Mutating a minibinder against CheD

The binder covers a largely hydrophobic surface of loops and short helical stretches on the probable chemoreceptor glutamine deamidase CheD from Vampirovibrio. All structures and binding changes here are computed predictions, not measurements.

Target sequence: MSLQTTETILHGELKVSNNRSTVLYIANLTTSMAVAIYDPVLKVGGMAHIVLPESRLAALEGEEKPPATFADEAVPLLVEAYLEAGGQKQNAQVRMAGGSQLFNFGGGGGNYLNVGSRNSTAIRASLSKLGFTLEKADTGGNKARRVRLVIASGQFSVAQLGGTTLSL

Starting binder, 72 residues: MLSKAEQKRLIAMLKKQVKEYAKATGDDDSDDLLKDLEELEAALEKADSDEGKEKIADALFRLAYRLISKFQ

This is the structural model for those sequences.
Amino acid sequence: MSLQTTETILHGELKVSNNRSTVLYIANLTTSMAVAIYDPVLKVGGMAHIVLPESRLAALEGEEKPPATFADEAVPLLVEAYLEAGGQKQNAQVRMAGGSQLFNFGGGGGNYLNVGSRNSTAIRASLSKLGFTLEKADTGGNKARRVRLVIASGQFSVAQLGGTTLSL
Amino acid sequence: MLSKAEQKRLIAMLKKQVKEYAKATGDDDSDDLLKDLEELEAALEKADSDEGKEKIADALFRLAYRLISKFQ
């Protein structure tokens, strides 16, 4: 059987690996978002667990947040780590999942108060600025998700709690 | 960017939701959250620049996120 090592990525963290035994894992995505980048030629992959869309939303100056907390900072950091680990831009496959929200404000607040929607917009803007194409996404809804990126194969799987599992 | 009228409506909606959450759960953080929303409402009345309104919109989102996070 395969000798796999699961590495869990907590809120605001990111990890990149070129070890074919590694599976990158996020257990619970509600309003937060997973962004996965993978080189299928060189078998280099990374994933970021993004919480909020923009770094200007930090509430307290001087308080440190994990480095991938804000999408506008996390996406460049993920790309930088991917390239440093040997991944190539022209080979990159980028996937995204998450952004569910149980609490409904009853209209009015629309997309502005939808954390997942704002995270998705910020991630897409940052990817576009860096010249990366988002190839597939599974976002929104009202069910929490868990995700895995298998470094050996590049399989990015998304399981909704109480629902289906998709391979993106 | 949200208009001043839209921000007033969202603040009123959030205050209502915080009060309902507090009654249902007894959550102590709800009193602080409500006080912060009341201060933001007062600040919005005085805001007259785009920079000032953007800061209020950011604060509004952070307070909304604080409520949303109680359901995660």
């Amino acid at each position: 059987m395969s000798l796999q090592t699961t590495e869990t990525i907590l809120h605001g963290e990111l990890k990149v690996s070129n070890n074919r035994s590694t599976v990158l894992y996020i257990a619970n995505l509600t309003t937060s978002m997973a962004v996965a980048i993978y080189d299928p030629v060189l078998k280099v992959g990374g994933m970021a667990h993004i919480v909020l869309p923009e770094s200007r939303l930090a509430a307290l100056e001087g308080e440190e947040k994990p480095p991938a907390t804000f999408a506008d900072e996390a996406v460049p950091l993920l790309v930088e780590a991917y390239l440093e680990a040997g991944g190539q831009k022209q080979n990159a496959q980028v996937r995204m999942a998450g952004g569910s929200q149980l609490f409904n404000f009853g209209g009015g607040g629309g997309n502005y108060l939808n954390v997942g929607s704002r995270n998705s917009t910020a991630i897409r803007a940052s990817l576009s600025k860096l010249g990366f194409t988002l190839e597939k996404a599974d976002t929104g809804g009202n069910k929490a998700r868990r995700v895995r990126l298998v470094i050996a194969s590049g399989q990015f799987s998304v399981a909704q709690l109480g629902g289906t599992t998709l391979s993106l | 960017m949200l208009s001043k009228a839209e921000q007033k409506r969202l603040i009123a909606m959030l205050k209502k939701q915080v009060k309902e959450y507090a009654k249902a759960t007894g959550d102590d953080d709800s009193d602080d959250l409500l006080k912060d929303l009341e201060e933001l409402e007062a600040a919005l009345e005085k805001a007259d620049s785009d920079e000032g309104k953007e800061k209020i919109a950011d604060a509004l989102f952070r307070l909304a996120y604080r409520l949303i996070s109680k359901f995660q």

The binder's third helix runs from target R56, past L52, Y112, L113 and V115, to a loop bearing F103 and F105, which its first helix also touches. Below, mutated positions are always the binder's, and the residues they contact are the target's.

1. We begin with R to K at position 9, L to A at 14 and Y to W at 65. R9 hydrogen-bonds to the target's G108 backbone, L14 touches F105, and Y65 lies against L52 and V115. Swap these in and the predicted binding ends up much weaker. No reliable pose emerges, so the cause is unclear.

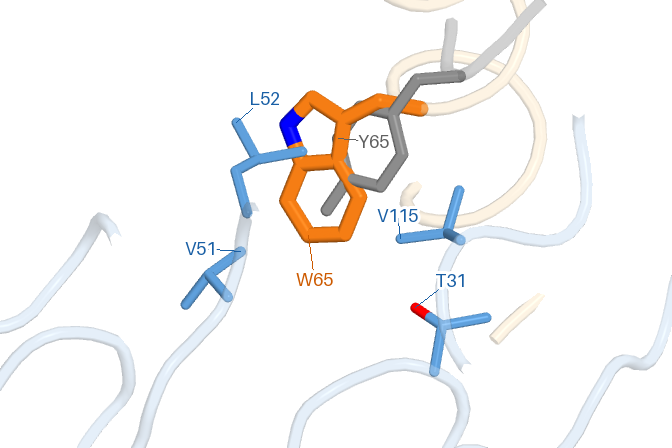
Y to W at position 65 (old side chain gray, new orange), with target T31, V51, L52 and V115 in blue. Only one of the repeated predictions is pictured each time, with dashes for its possible hydrogen bonds; the discussion ignores those that don't recur across predictions.

2. Next come A to L at position 64, L to R at 67 and F to Q at 71. A64 touches target L113, while the other two meet F103. The outcome is a large predicted loss of binding. The binder has no convincing placement, perhaps because polar side chains cover F103 poorly.

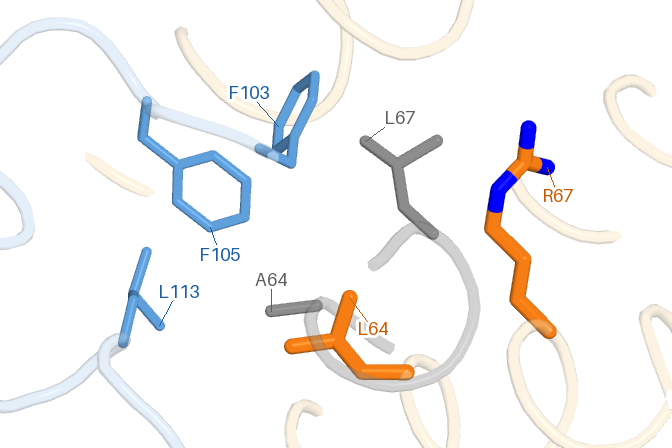
A to L at 64 and L to R at 67, overlaid on the earlier pose beside target F103, F105 and L113.

3. This design combines M to V at position 13, A to L at 57, D to Q at 58 and I to E at 68. M13 and I68 touch target F105, A57 meets Y112, and D58 forms a salt bridge with R56. I read the prediction as a large loss for binding. The pose is uncertain; neutralizing D58 or putting a carboxylate among hydrophobic residues could be responsible.

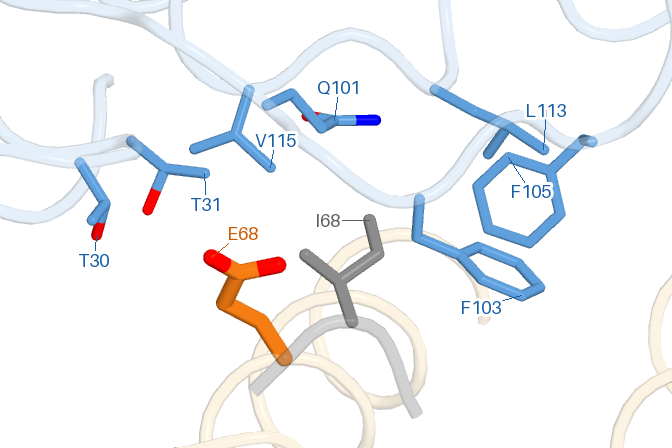
I to E at 68, overlaid on the earlier pose near target Q101, F103 and F105.

4. The mutations are L to A at position 2, L to I at 14 and F to M at 61. L2 touches target Y112, L14 touches F105, and F61 nestles among P53, L57, Y112, V115 and R118. For this set, computed binding worsens sharply. No clear pose survives, and I suspect the missing ring.

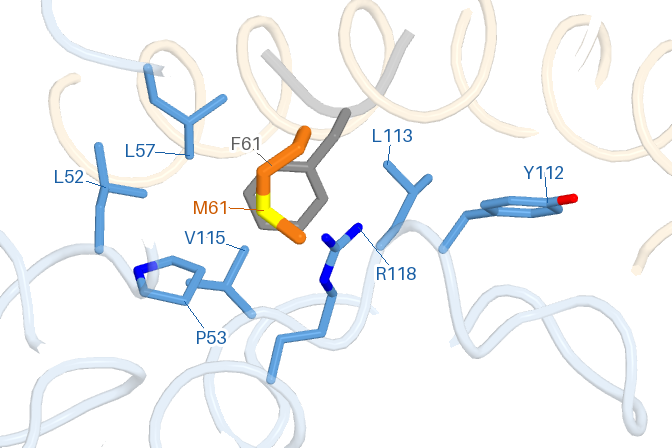
F to M at 61, among target P53, L57, Y112, V115 and R118.

5. Now take D to I at position 58, R to K at 62 and I to M at 68. D58 pairs with target R56, R62 touches A59, and I68 meets Q101 and F105. With these swapped in, the binder is predicted to be far weaker. It cannot be placed reliably, possibly for want of the D58 salt bridge.

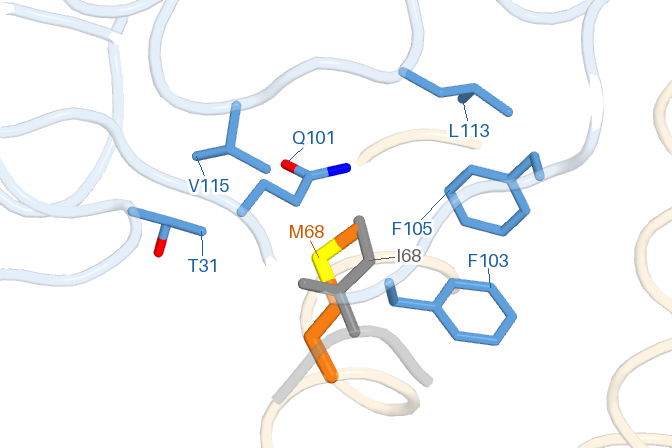
I to M at 68, overlaid on the earlier pose near target Q101, F103 and F105.

6. Here we have M to A at position 13, A to K at 59 and L to F at 67. M13 touches target F105, L67 touches F103, and A59 has no steady partner. The outcome is a predicted gain, and all three carry forward in the best design so far. A13 and F67 keep those partners, K59 stays free, and binder Q17 shifts from F103 to F105. A ring may suit F103 better, though no mutation is isolated.

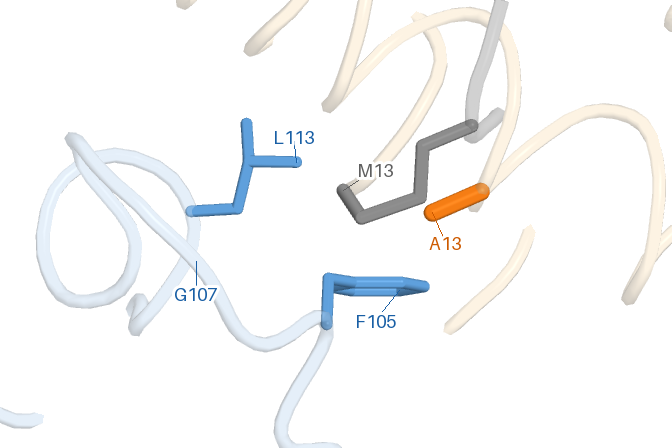
M to A at 13, beside target F105, G107 and L113.

7. Onto that go Q to V at position 17, D to E at 58 and A to M at 64, whose partners include target F105, R56 and L113 respectively. As I see it, this is a large predicted loss. There is no dependable pose, but methionine may crowd the space at 64.

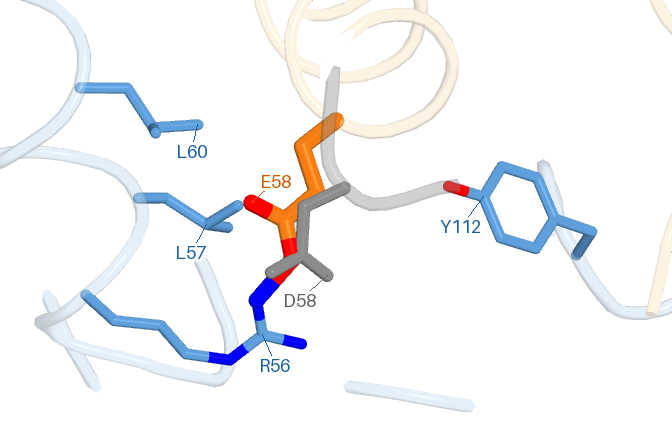
D to E at 58, near target R56, L57, L60 and Y112.

8. This design makes E to L at position 6, R to H at 9 and L to W at 63. E6 touches target G109, R9 grazes G108, and L63 has no steady contact. Here modelled binding worsens greatly. L6 keeps G109, H9 disengages and W63 brushes F105, which binder A13 loses. The fit against that loop may be disturbed.

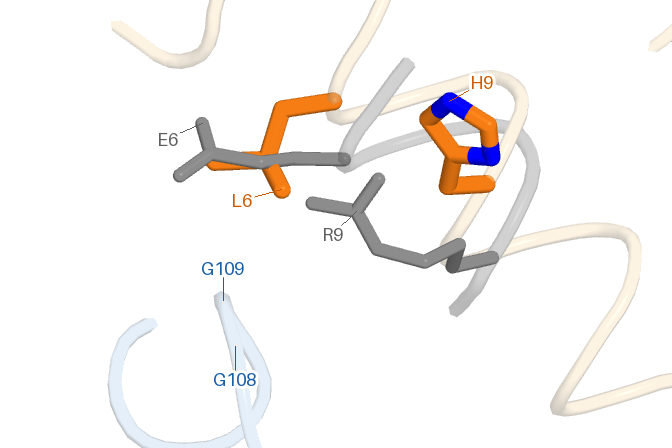
E to L at 6 and R to H at 9, beside target G108 and G109.

9. Next are L to F at position 10, L to I at 14, L to M at 60 and F to H at 61. Binder L10 and, faintly, L60 touch target L113; L14 meets F105, and F61 fills its pocket. Make these swaps and predicted binding ends up far weaker. The pose is unresolved, and histidine is plausibly too polar for that pocket.

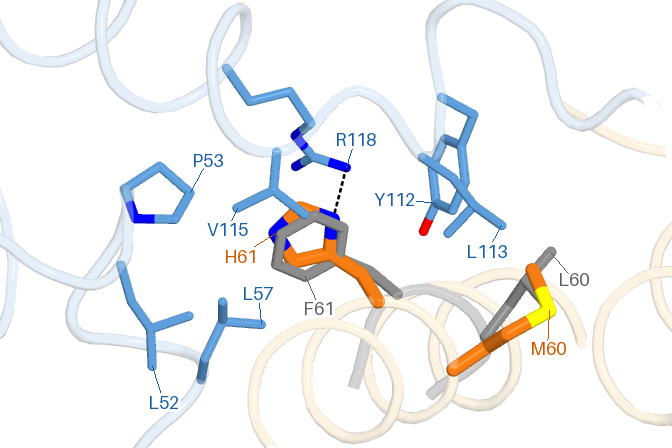
F to H at 61 and L to M at 60, near target L57, Y112, L113 and V115.

10. Consider L to P at position 2, E to L at 54, R to M at 62 and S to R at 69. L2 touches target G109 and Y112, E54 pairs with R56, R62 meets L57 and L60, and S69 is free. The result is a predicted gain, and all four join the best design so far. P2 keeps Y112, L54 rests against R56, and R69 stays free. M62 spreads across target L52, L57, L60 and E61, which may outweigh the lost salt bridge. Binder Q17 and Y21 also gain contacts, so credit is uncertain.

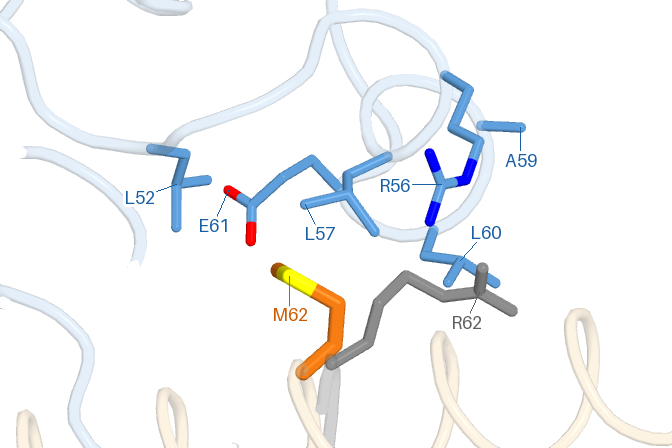
R to M at 62, near target L52, L57, L60 and E61.

11. From there come Q to H at position 17, L to K at 54, M to R at 62 and A to V at 64. Q17 hydrogen-bonds to the target's N104 backbone, L54 touches R56, M62 covers the leucine patch, and A64 meets L113. I take the prediction as a large loss. H17 loses that bond, K54 sits near R56, R62 misses L52, and V64 adds F105. Charge repulsion and poorer packing probably both contribute.

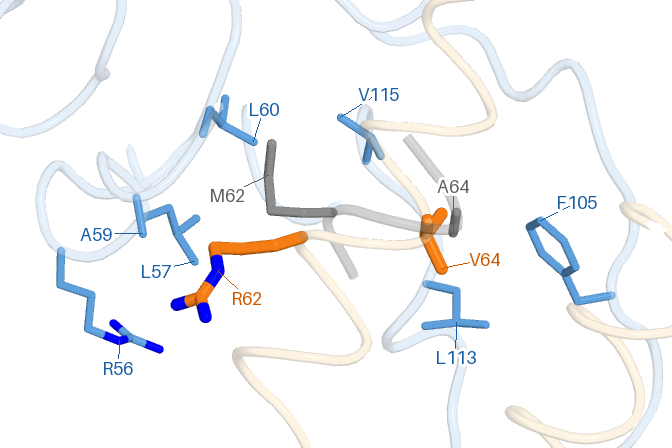
M to R at 62 and A to V at 64, near target L57, L60, F105 and L113.

12. The mutations are L to N at position 14, L to E at 54 and I to F at 68. L14 touches target F105, L54 touches R56, and I68 meets Q101, F103 and F105. Under these changes, computed binding worsens steeply. N14 offers F105 a polar amide, E54 does not recover its salt bridge, and F68 additionally reaches V115. Lost hydrophobicity or crowding could explain it.

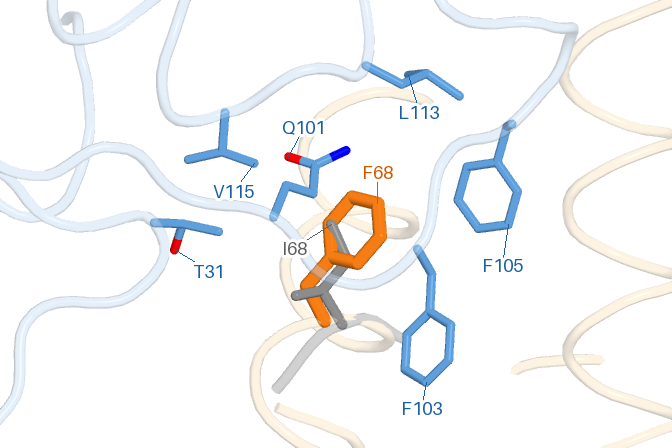
I to F at 68, among target Q101, F103, F105 and V115.

13. Now come D to E at position 58, F to Y at 67 and Q to D at 72. D58 pairs with target R56, F67 touches F103 and F105, and Q72 lies along Q101 to F103. Swap them in and the binder is predicted to be weaker. E58 keeps the bridge but approaches target E54, Y67 loses F105, and D72 leaves the loop to hydrogen-bond with T30. Each could cost something.

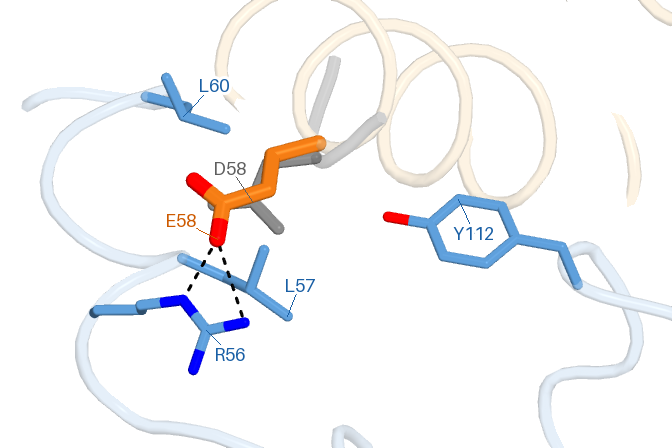
D to E at 58, beside target R56, L57, L60 and Y112.

14. This design has D to E at position 32, A to G at 57, A to N at 64 and I to V at 68. D32 is free, A57 meets target Y112, A64 meets L113, and I68 touches the phenylalanine loop. The outcome is no real change in predicted binding, and none is kept. G57 retains the backbone hydrogen bond to Y112, while N64 adds one to the L113 backbone, perhaps offsetting V68's loss of F103.

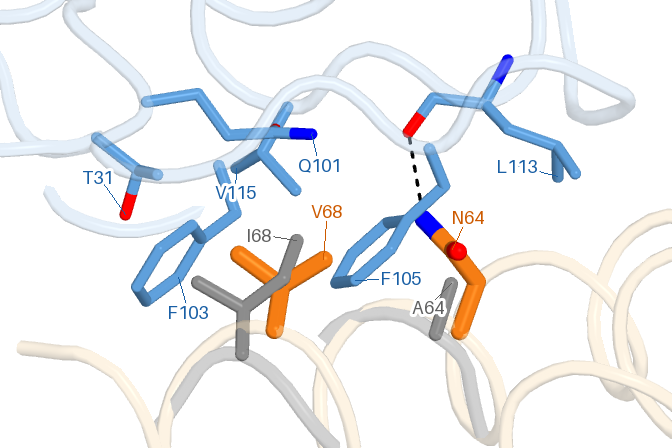
I to V at 68 and A to N at 64, near target Q101, F103, F105 and L113.

15. Take L to F at position 10, Y to F at 21, F to L at 61 and Y to N at 65. L10 touches target F105 and L113, Y21 touches F103, F61 fills its pocket, and Y65 covers V51, L52 and V115. To my eye, this is a heavy predicted loss. F10 keeps its partners and F21 disengages; L61 retains only L113 and V115, and N65 only L52. The smaller side chains probably underfill the hydrophobic center.

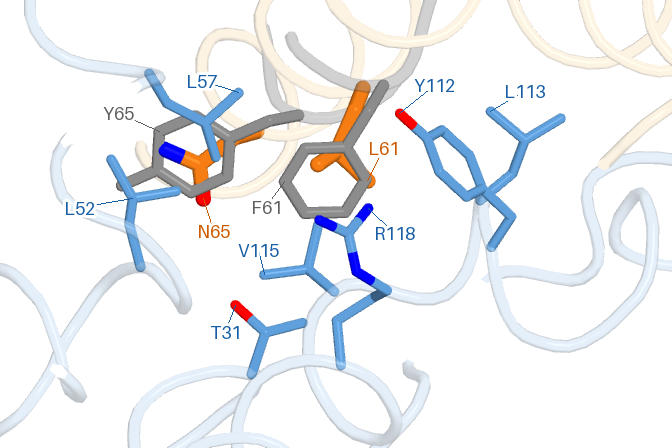
F to L at 61 and Y to N at 65, near target L52, Y112, L113 and V115.

16. Next are Q to H at position 17, Y to E at 21, A to D at 57 and Q to D at 72, whose partners include target N104, F103, Y112 and L102 respectively. For this combination, modelled binding worsens. All four still touch the target, but the hydrogen bonds from 17 and 57 disappear, and the new carboxylates may suit their aromatic neighbors poorly.

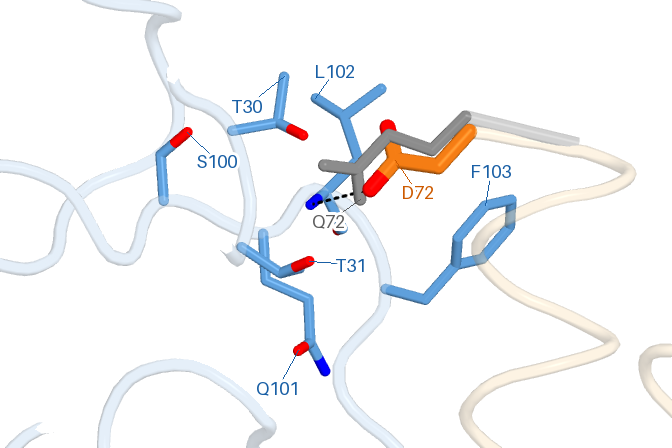
Q to D at 72, near target T30, Q101, L102 and F103.

17. Here we have A to F at position 57, L to Y at 60, A to T at 64 and F to R at 71. A57 meets target Y112, binder L60 and A64 touch L113, and F71 touches F103. Put these in and predicted binding ends up much weaker. F57 lacks the backbone hydrogen bond, and Y60, T64 and binder F61 all lose L113, suggesting that added bulk displaces the helix.

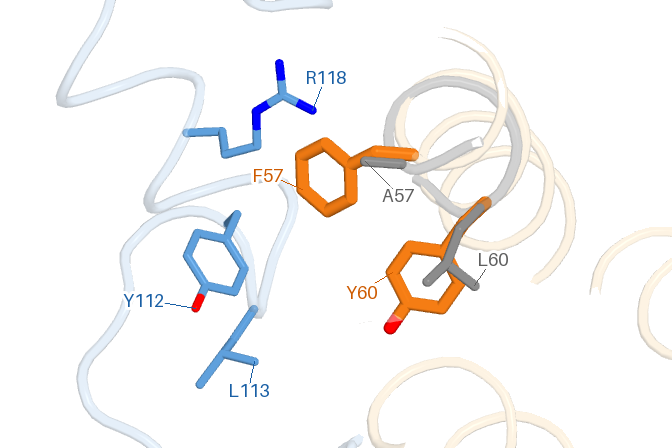
A to F at 57 and L to Y at 60, beside target Y112, L113 and R118.

18. This design makes A to P at position 57, D to Q at 58 and Y to P at 65, whose partners include target Y112, R56 and L52 respectively. The outcome is a large predicted loss. No trustworthy pose remains, probably because prolines disrupt the third helix.

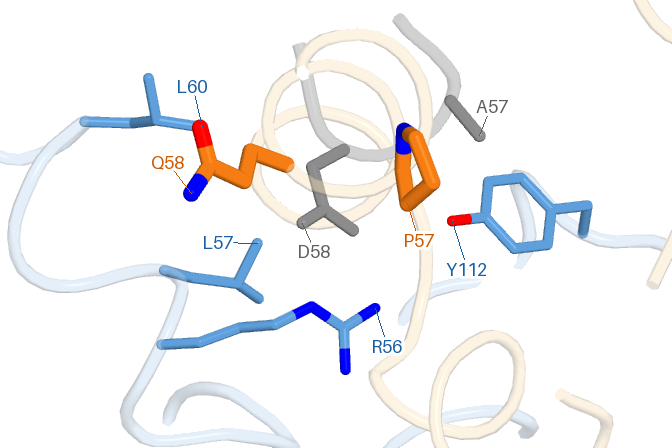
D to Q at 58 and A to P at 57, overlaid on the earlier pose near target R56, L57 and Y112.

The best overall is design 10, which includes the mutations of design 6 and is predicted to bind better than the start, with a confidently modelled interface: MPSKAEQKRLIAALKKQVKEYAKATGDDDSDDLLKDLEELEAALEKADSDEGKLKIADKLFMLAYRFIRKFQ

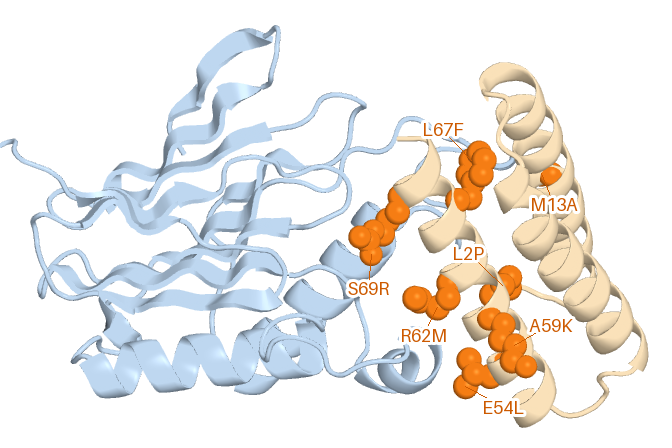
The final complex, target pale blue and binder pale orange, with side chains changed from the start as orange spheres.

The predictions favor a hydrophobic face on an unbroken third helix, though mutations always came in groups, so individual preferences are inferred. Binder F61 and Y65 supply rings for the surface around target L52 and V115, and M62 suits the neighboring leucines. Target F103 and F105 favor hydrophobic cover from binder L10, L14, Y21, F67, I68 and F71. At the edges, binder D58 pairs with target R56, and Q17 and Q72 hydrogen-bond to the target backbone. The predictions also favor keeping 57 and 64 fairly small, and avoiding a smaller or polar residue at 61, positive charge at 54, charges against the phenylalanine loop, and proline within the helix.